# Side-chain substitutions in a minibinder against a UPF0149 family protein

The site on this UPF0149 family protein from Thermithiobacillus posed a problem of mixed chemistry. Its mostly helical surface set valine, leucine, isoleucine and proline beside glutamate and lysine, so a binder had to cover nonpolar patches while accommodating nearby charges.

Target sequence: MAGDTLEKLSPLLLQADALAGPAETHGLLSGLAAGRQLPPVQDWLALVIGDSAPEEHPALVKQLAGLLIQISKDLAGENALSFQLLLPPDSAPLQDRVAALSDWCRGFLMGLRLSAPGKLPDDAREILRDFEAITQAGYDPELSEEAQEADFTELEEFVRMGVTLIHTELHEKEVPPPGTH

Starting binder, 69 residues: DFEEVEILAVLFGLSPEEAKKFYKAFKKLQAGGFSEDEIFTIFLQIYFNGKLDKLAEIVEEAIERRRRR

Nothing was measured in a laboratory: all structures and outcomes were computed. Each variant was made from, and compared with, the best binder up to that point, called the parent sequence. All substitutions were in the binder.

## I7->H/Y47->R

With I7->H/Y47->R, predicted binding weakened sharply. In helix 1, I7 had packed against target K62 and I69; in helix 3, Y47 had covered target V41 and hydrogen-bonded to Q42. The variant gave no reliable complex. Both replacements were more polar and may have suited these surfaces poorly, but their effects could not be separated.

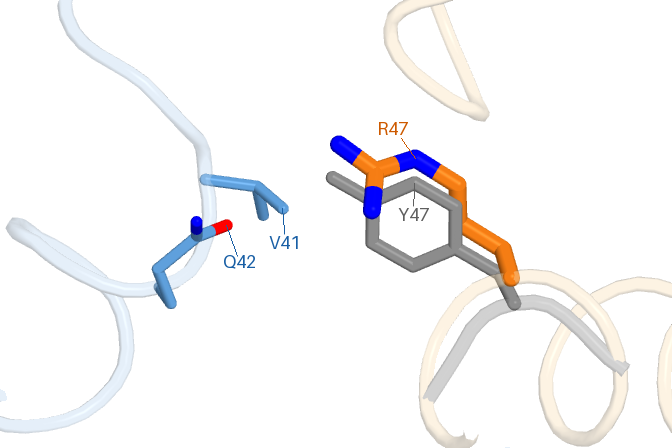
Y47->R laid onto the earlier pose near target V41 and Q42, with the old side chain gray, the new one orange and target residues blue. Only one of the repeated predictions is pictured each time, with dashes for its possible hydrogen bonds; the text follows the consensus of the predictions, so the two can differ.

## L11->K/D37->T/Y47->W

With L11->K/D37->T/Y47->W, the binder was expected to bind much less tightly. L11, in helix 1, had sat among target V41, W44, V61 and A65, while D37, in helix 3, had formed a salt bridge with target K62. No dependable pose emerged. A charge in a nonpolar patch, the missing carboxylate and the loss of the Y47 hydroxyl were all plausible causes.

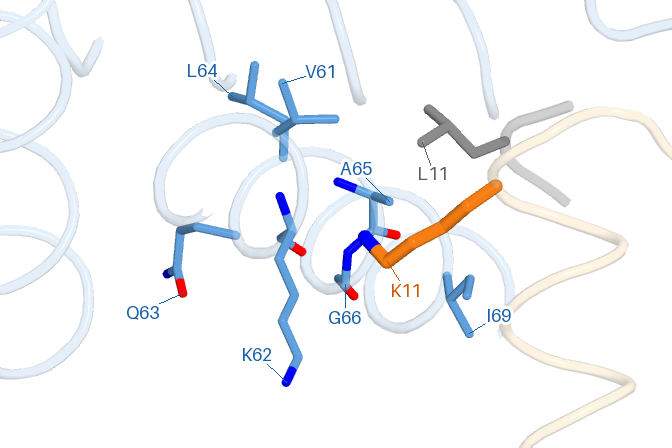
L11->K laid onto the earlier pose, with target residues including V61, K62, A65 and I69.

## L44->K/F48->I

The predicted affinity of L44->K/F48->I came out far behind the parent sequence. On helix 3, L44 had touched target E55, P58 and V61, and F48 had covered target V41 and P54. The variant could not be placed with confidence. Lysine may have been costly to bury despite the nearby glutamate, and isoleucine lacked the broad face of the ring.

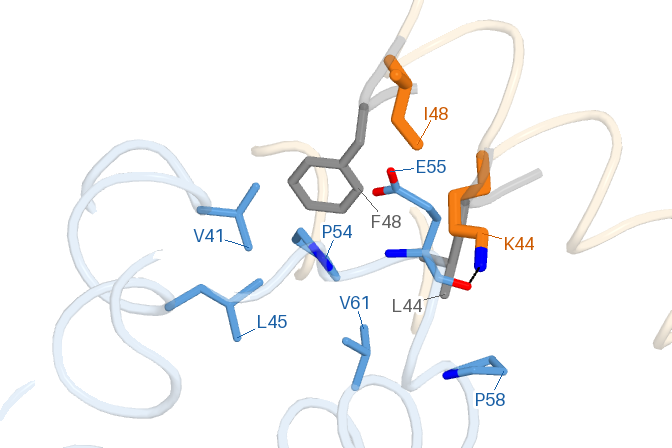
L44->K/F48->I with target V41, L45, P54, E55, P58 and V61.

## Y47->T

With Y47->T, modelled binding weakened. Tyrosine had packed on target V41 and hydrogen-bonded to Q42, whereas threonine kept no steady contact. Its hydroxyl probably sat too close to the backbone to reach. Binder I7 gained target A65 and binder F12 gained target V41, but binder L11 lost target V61.

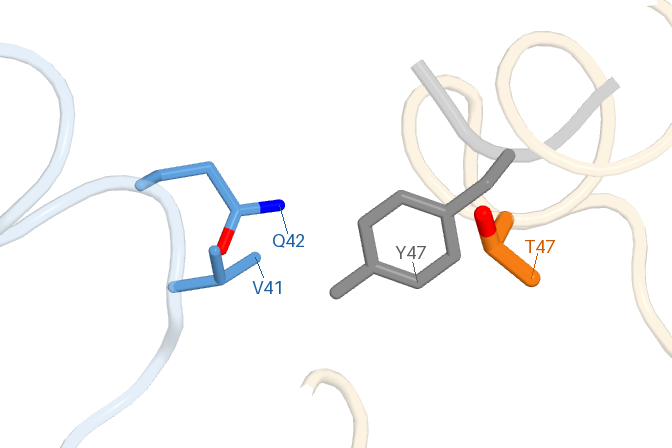
Y47->T beside target V41 and Q42.

## F48->S

With F48->S, the binder was expected to bind less tightly. Serine traded the ring's packing on target V41 and P54 for a hydrogen bond to E55. The salt bridge to target K62 passed from binder D37 to E36, and binder L11 lost target W44. An exposed hydrogen bond, competing with water, seemed a poor exchange for buried nonpolar surface.

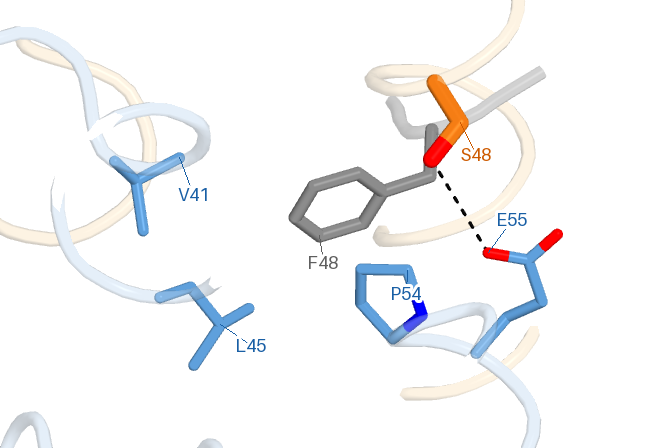
F48->S with target V41, L45, P54 and E55.

## T41->I

Set against the parent sequence, T41->I came out far behind in predicted affinity. Both side chains at this helix 3 position packed on target P58, but the variant lost packing of binder E4 and I7 on target K62, and of binder L44 on target E55. The bulkier isoleucine may have propped the surfaces apart.

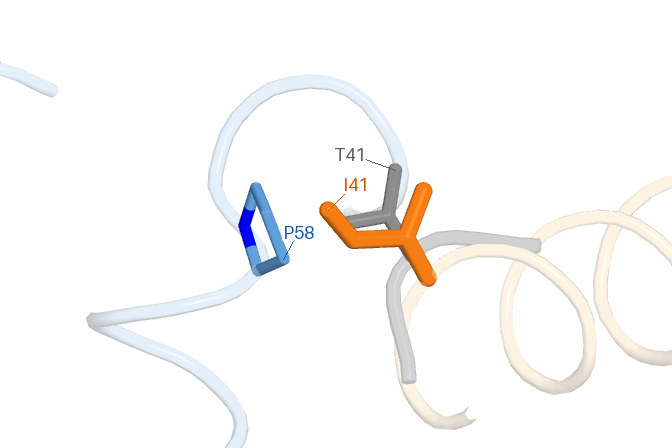
T41->I beside target P58.

## F40->A

With F40->A, computed binding fell steeply. The phenylalanine on helix 3 had spanned target P58 and K62, whereas alanine reached only K62. Binder I7 also lost target K62, and binder L11 lost target V61. Removing the ring probably left a gap that loosened the neighboring helix as well.

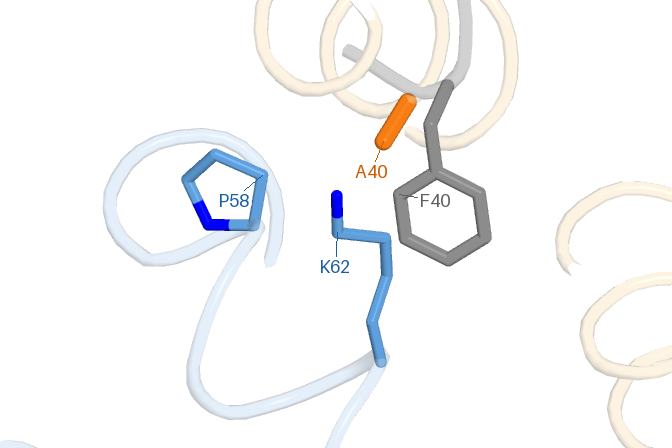
F40->A with target P58 and K62.

## I7->Q/E36->D

With I7->Q/E36->D, the binder was expected to bind more tightly, and this variant became the parent sequence. Q7 kept the packing on target I69 but left K62. Position 36, in helix 3, had no steady target contact with either acid.

Binder L11, F12 and F48 gained packing on target L68, V41 and E55, respectively, while binder E4 lost target K62 and binder V10 lost target I69. This suggested a reseating of helix 1, though neither substitution could be credited alone.

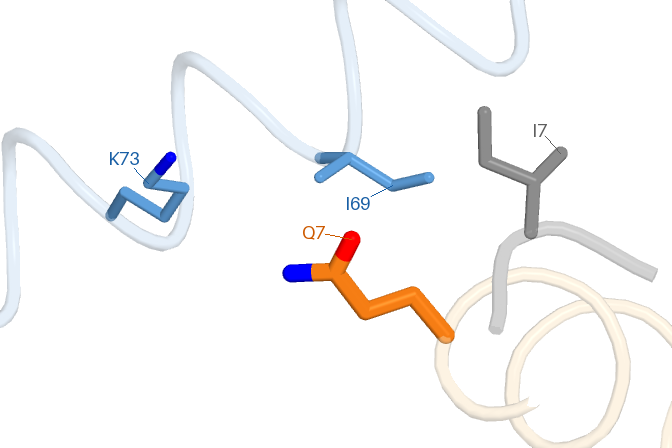
I7->Q near target I69 and K73, with the old binder laid onto the new pose.

## I58->V

The predicted affinity of I58->V came out about even with the parent sequence, which was kept. Neither side chain at this helix 4 position held a target contact, and the fold apparently tolerated one fewer carbon.

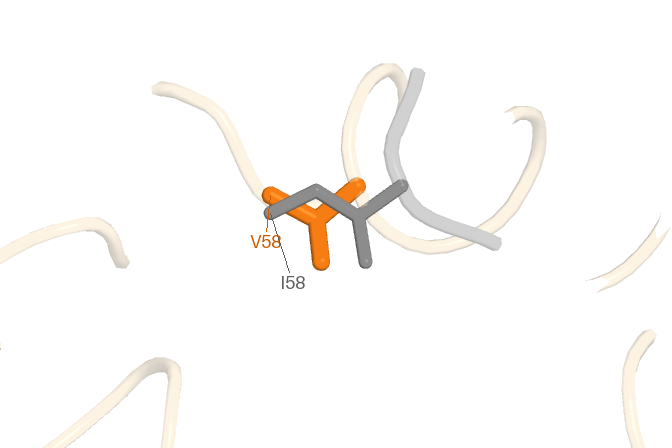
I58->V, with no target residue close enough to draw.

## L8->F/L11->M/F12->L

With L8->F/L11->M/F12->L, predicted binding deteriorated greatly. Along helix 1, L8 had only grazed target A65 and I69, L11 had packed on target L38, A65 and L68, and F12 had rested on target V41. No credible pose remained. All the replacements were hydrophobic, which suggested that shape mattered too, without revealing which change was responsible.

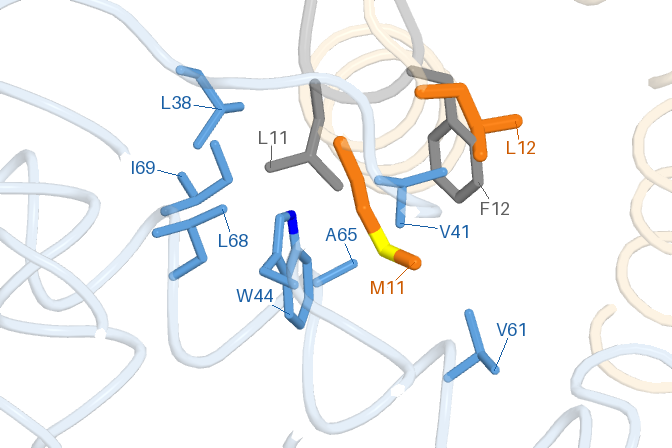
L11->M and F12->L with target residues including L38, V41, A65 and L68.

## F12->W/L44->Q

With F12->W/L44->Q, the binder was expected to bind far less tightly. F12 had contacted target V41, and L44 had lain against target E55, P58 and V61. The modelled complex was too uncertain to show new contacts. Tryptophan may have been too large, or the glutamine amide too polar for proline and valine.

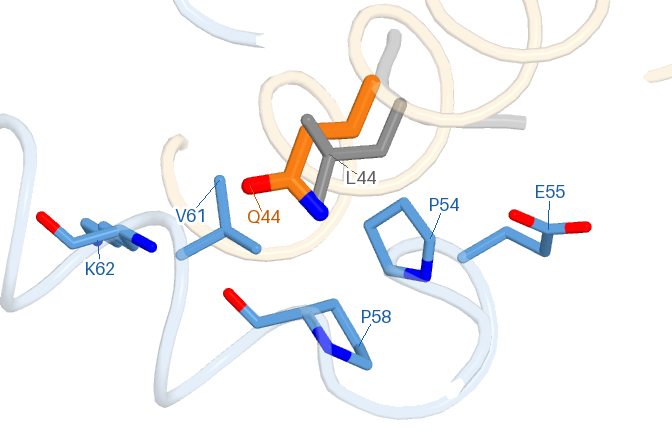
L44->Q with target P54, E55, P58, V61 and K62.

## T41->A

In predicted affinity, T41->A came out ahead of the parent sequence and replaced it. Alanine packed on target P58 as threonine had, so the contacts did not explain the gain. Together with the isoleucine result, it suggested a tight spot suited to a small side chain. Alanine also generally favors helices more than either β-branched residue.

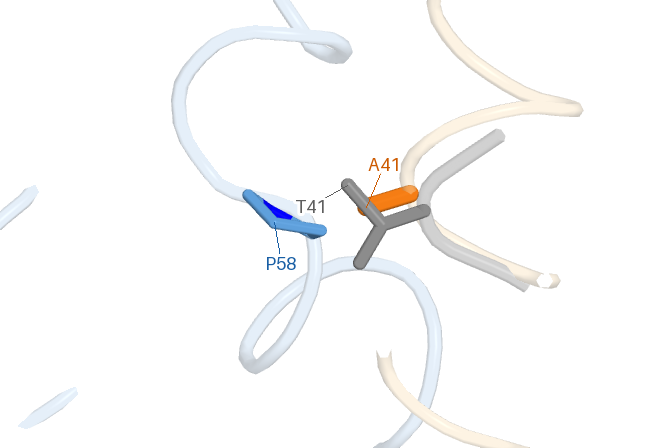
T41->A beside target P58.

## Q7->I/D37->Y/F40->W

With Q7->I/D37->Y/F40->W, modelled binding weakened severely, and the binder adopted a different pose. Position 7 went from packing on target I69 to brushing K62. Y37 gave up the salt bridge to target K62 and lay against V41, L45, P54, E55 and V61. W40 kept target V61 and K62 and added A65. The larger rings may have displaced the binder, so their extra contacts did not signify a better fit.

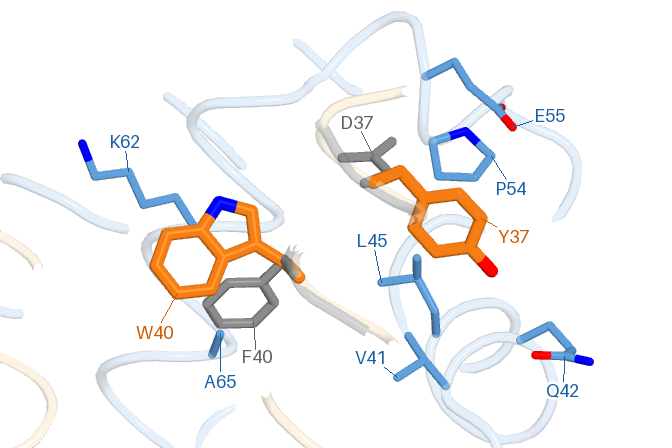
D37->Y and F40->W near target V41, P54, E55, K62 and A65, with the old binder laid onto the new pose.

## K28->R

With K28->R, the binder was expected to bind about as tightly as before, and the parent sequence stayed. This helix 2 substitution preserved the charge, and neither residue engaged the target. Binder L11 picked up target L38 without evident benefit.

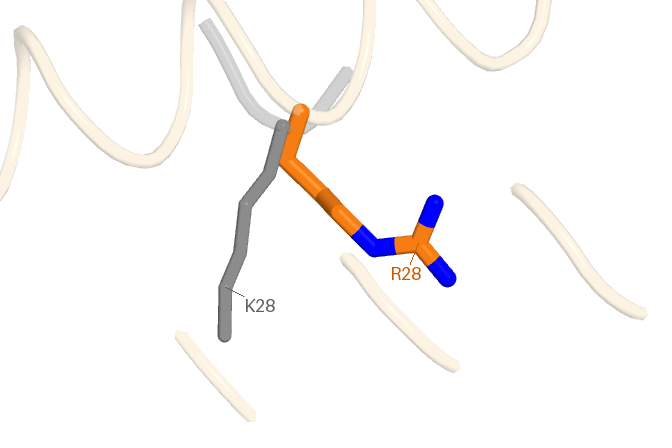
K28->R, with no target residue within drawing range.

## Q30->E

The computed affinity of Q30->E came out roughly level with the parent sequence, which was retained. Position 30, in helix 2, made no steady target contact in either form, so the added charge probably faced solvent.

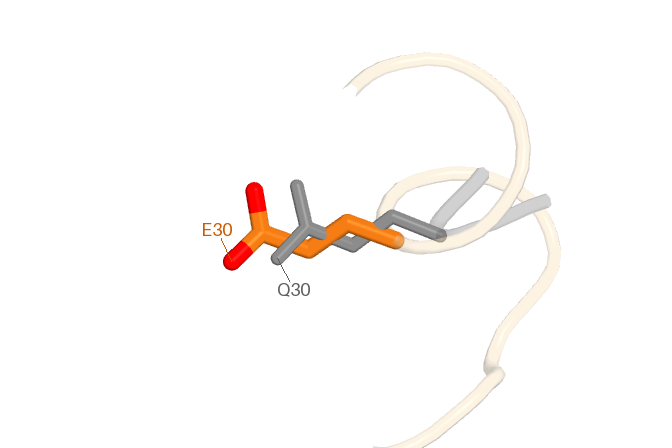
Q30->E, with no target residue near enough to show.

## I46->A

With I46->A, predicted binding dropped sharply. Neither residue at this helix 3 position held a target contact, yet the interface rearranged. Binder L11 lost target L68, binder F40 lost target V61, and the salt bridge to target K62 moved from binder D37 to E4. Binder E6 and Q7 gained target I69 and A65, respectively. I46 may have braced the binder's own fold, holding its contact helices in position.

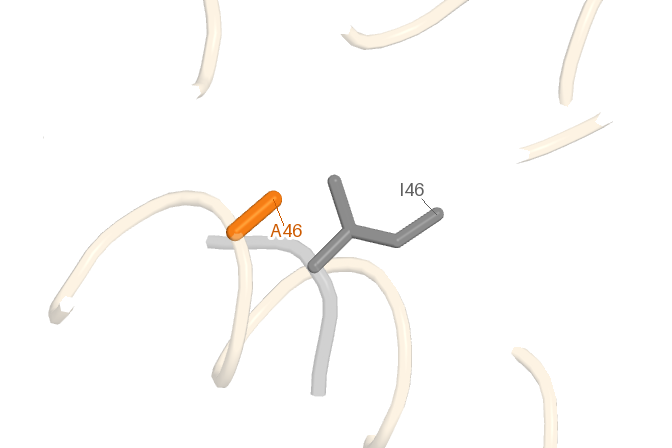
I46->A, with no target residue close enough to draw.

## G13->Q/Q30->E/Q45->K

With G13->Q/Q30->E/Q45->K, the binder was expected to bind more tightly, and the variant became the parent sequence. In the loop after helix 1, glycine had made no steady contact, whereas Q13 hydrogen-bonded to the backbone of target L38 and packed on P40. In helix 3, K45 kept the packing on target E55 but lost glutamine's hydrogen bond to that residue's backbone. E30 stayed clear of the target.

Binder E6 and V10 gained target I69, and binder Q7 gained target A65, while binder L11 lost target L68 and binder F48 lost target E55. Since Q30->E alone had changed little, the gain probably came from the new loop contact, a positive charge near the target glutamate, or both.

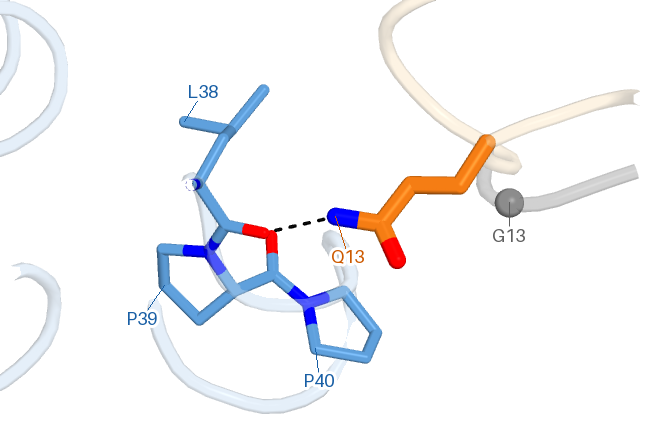
G13->Q with target L38, P39 and P40.

## F22->V

Compared with the parent sequence, F22->V came out behind in predicted affinity. Neither side chain in helix 2 steadily touched the target. However, binder E6 and Q7 lost target I69 and A65, respectively, and binder L11 lost a backbone hydrogen bond to target V41. The smaller valine may have supported helix 1 less well.

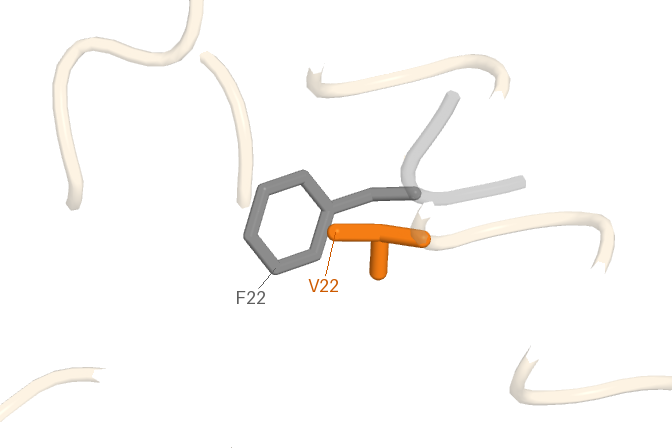
F22->V, with no target residue within drawing range.

## The final design and the target's preferences

The best design carried I7->Q/G13->Q/Q30->E/E36->D/T41->A/Q45->K. Its modelled interface was confident, and its predicted binding far exceeded that of the starting binder.

Final sequence: DFEEVEQLAVLFQLSPEEAKKFYKAFKKLEAGGFSDDEIFAIFLKIYFNGKLDKLAEIVEEAIERRRRR

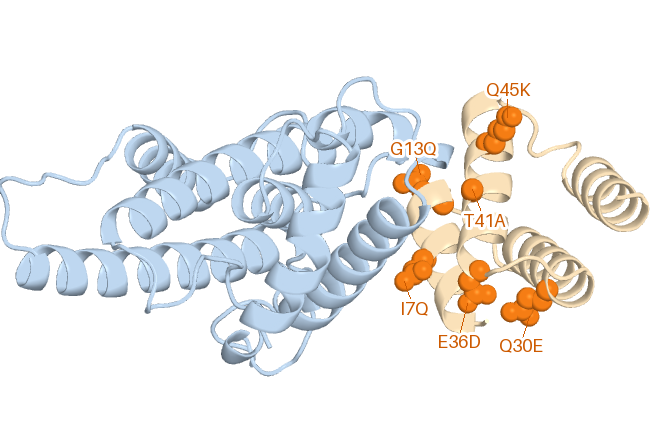
The final complex, with the target pale blue, the binder pale orange and side chains differing from the start as orange spheres.

The predictions favored a closely fitted nonpolar center. Binder L11 packed on target V41, W44 and A65, with F12 also on target V41 and L44 on target E55 and V61, although these binder positions were changed only in combinations. Single substitutions supported large aromatics at binder F40 (against target V61 and K62), Y47 (against target V41, with a hydrogen bond to Q42) and F48 (against target V41, Q42 and P54). Binder position 41, facing target P58, did best with a small alanine.

Around that center, the favored design placed acids at binder positions 4 and 37 to pair with target K62, and covered target I69 with binder E6 and V10. It had glutamines at binder positions 7 and 13, against target A65 and the L38–P40 loop respectively, and lysine at position 45 beside target E55. None of these was tested in isolation.

The predictions argued against shrinking the aromatics at binder positions 40, 47 and 48, adding bulk at 41, or trimming I46 and F22, which appeared to support the interface indirectly. More tentatively, they disfavored charged or polar side chains at binder positions 11 and 44.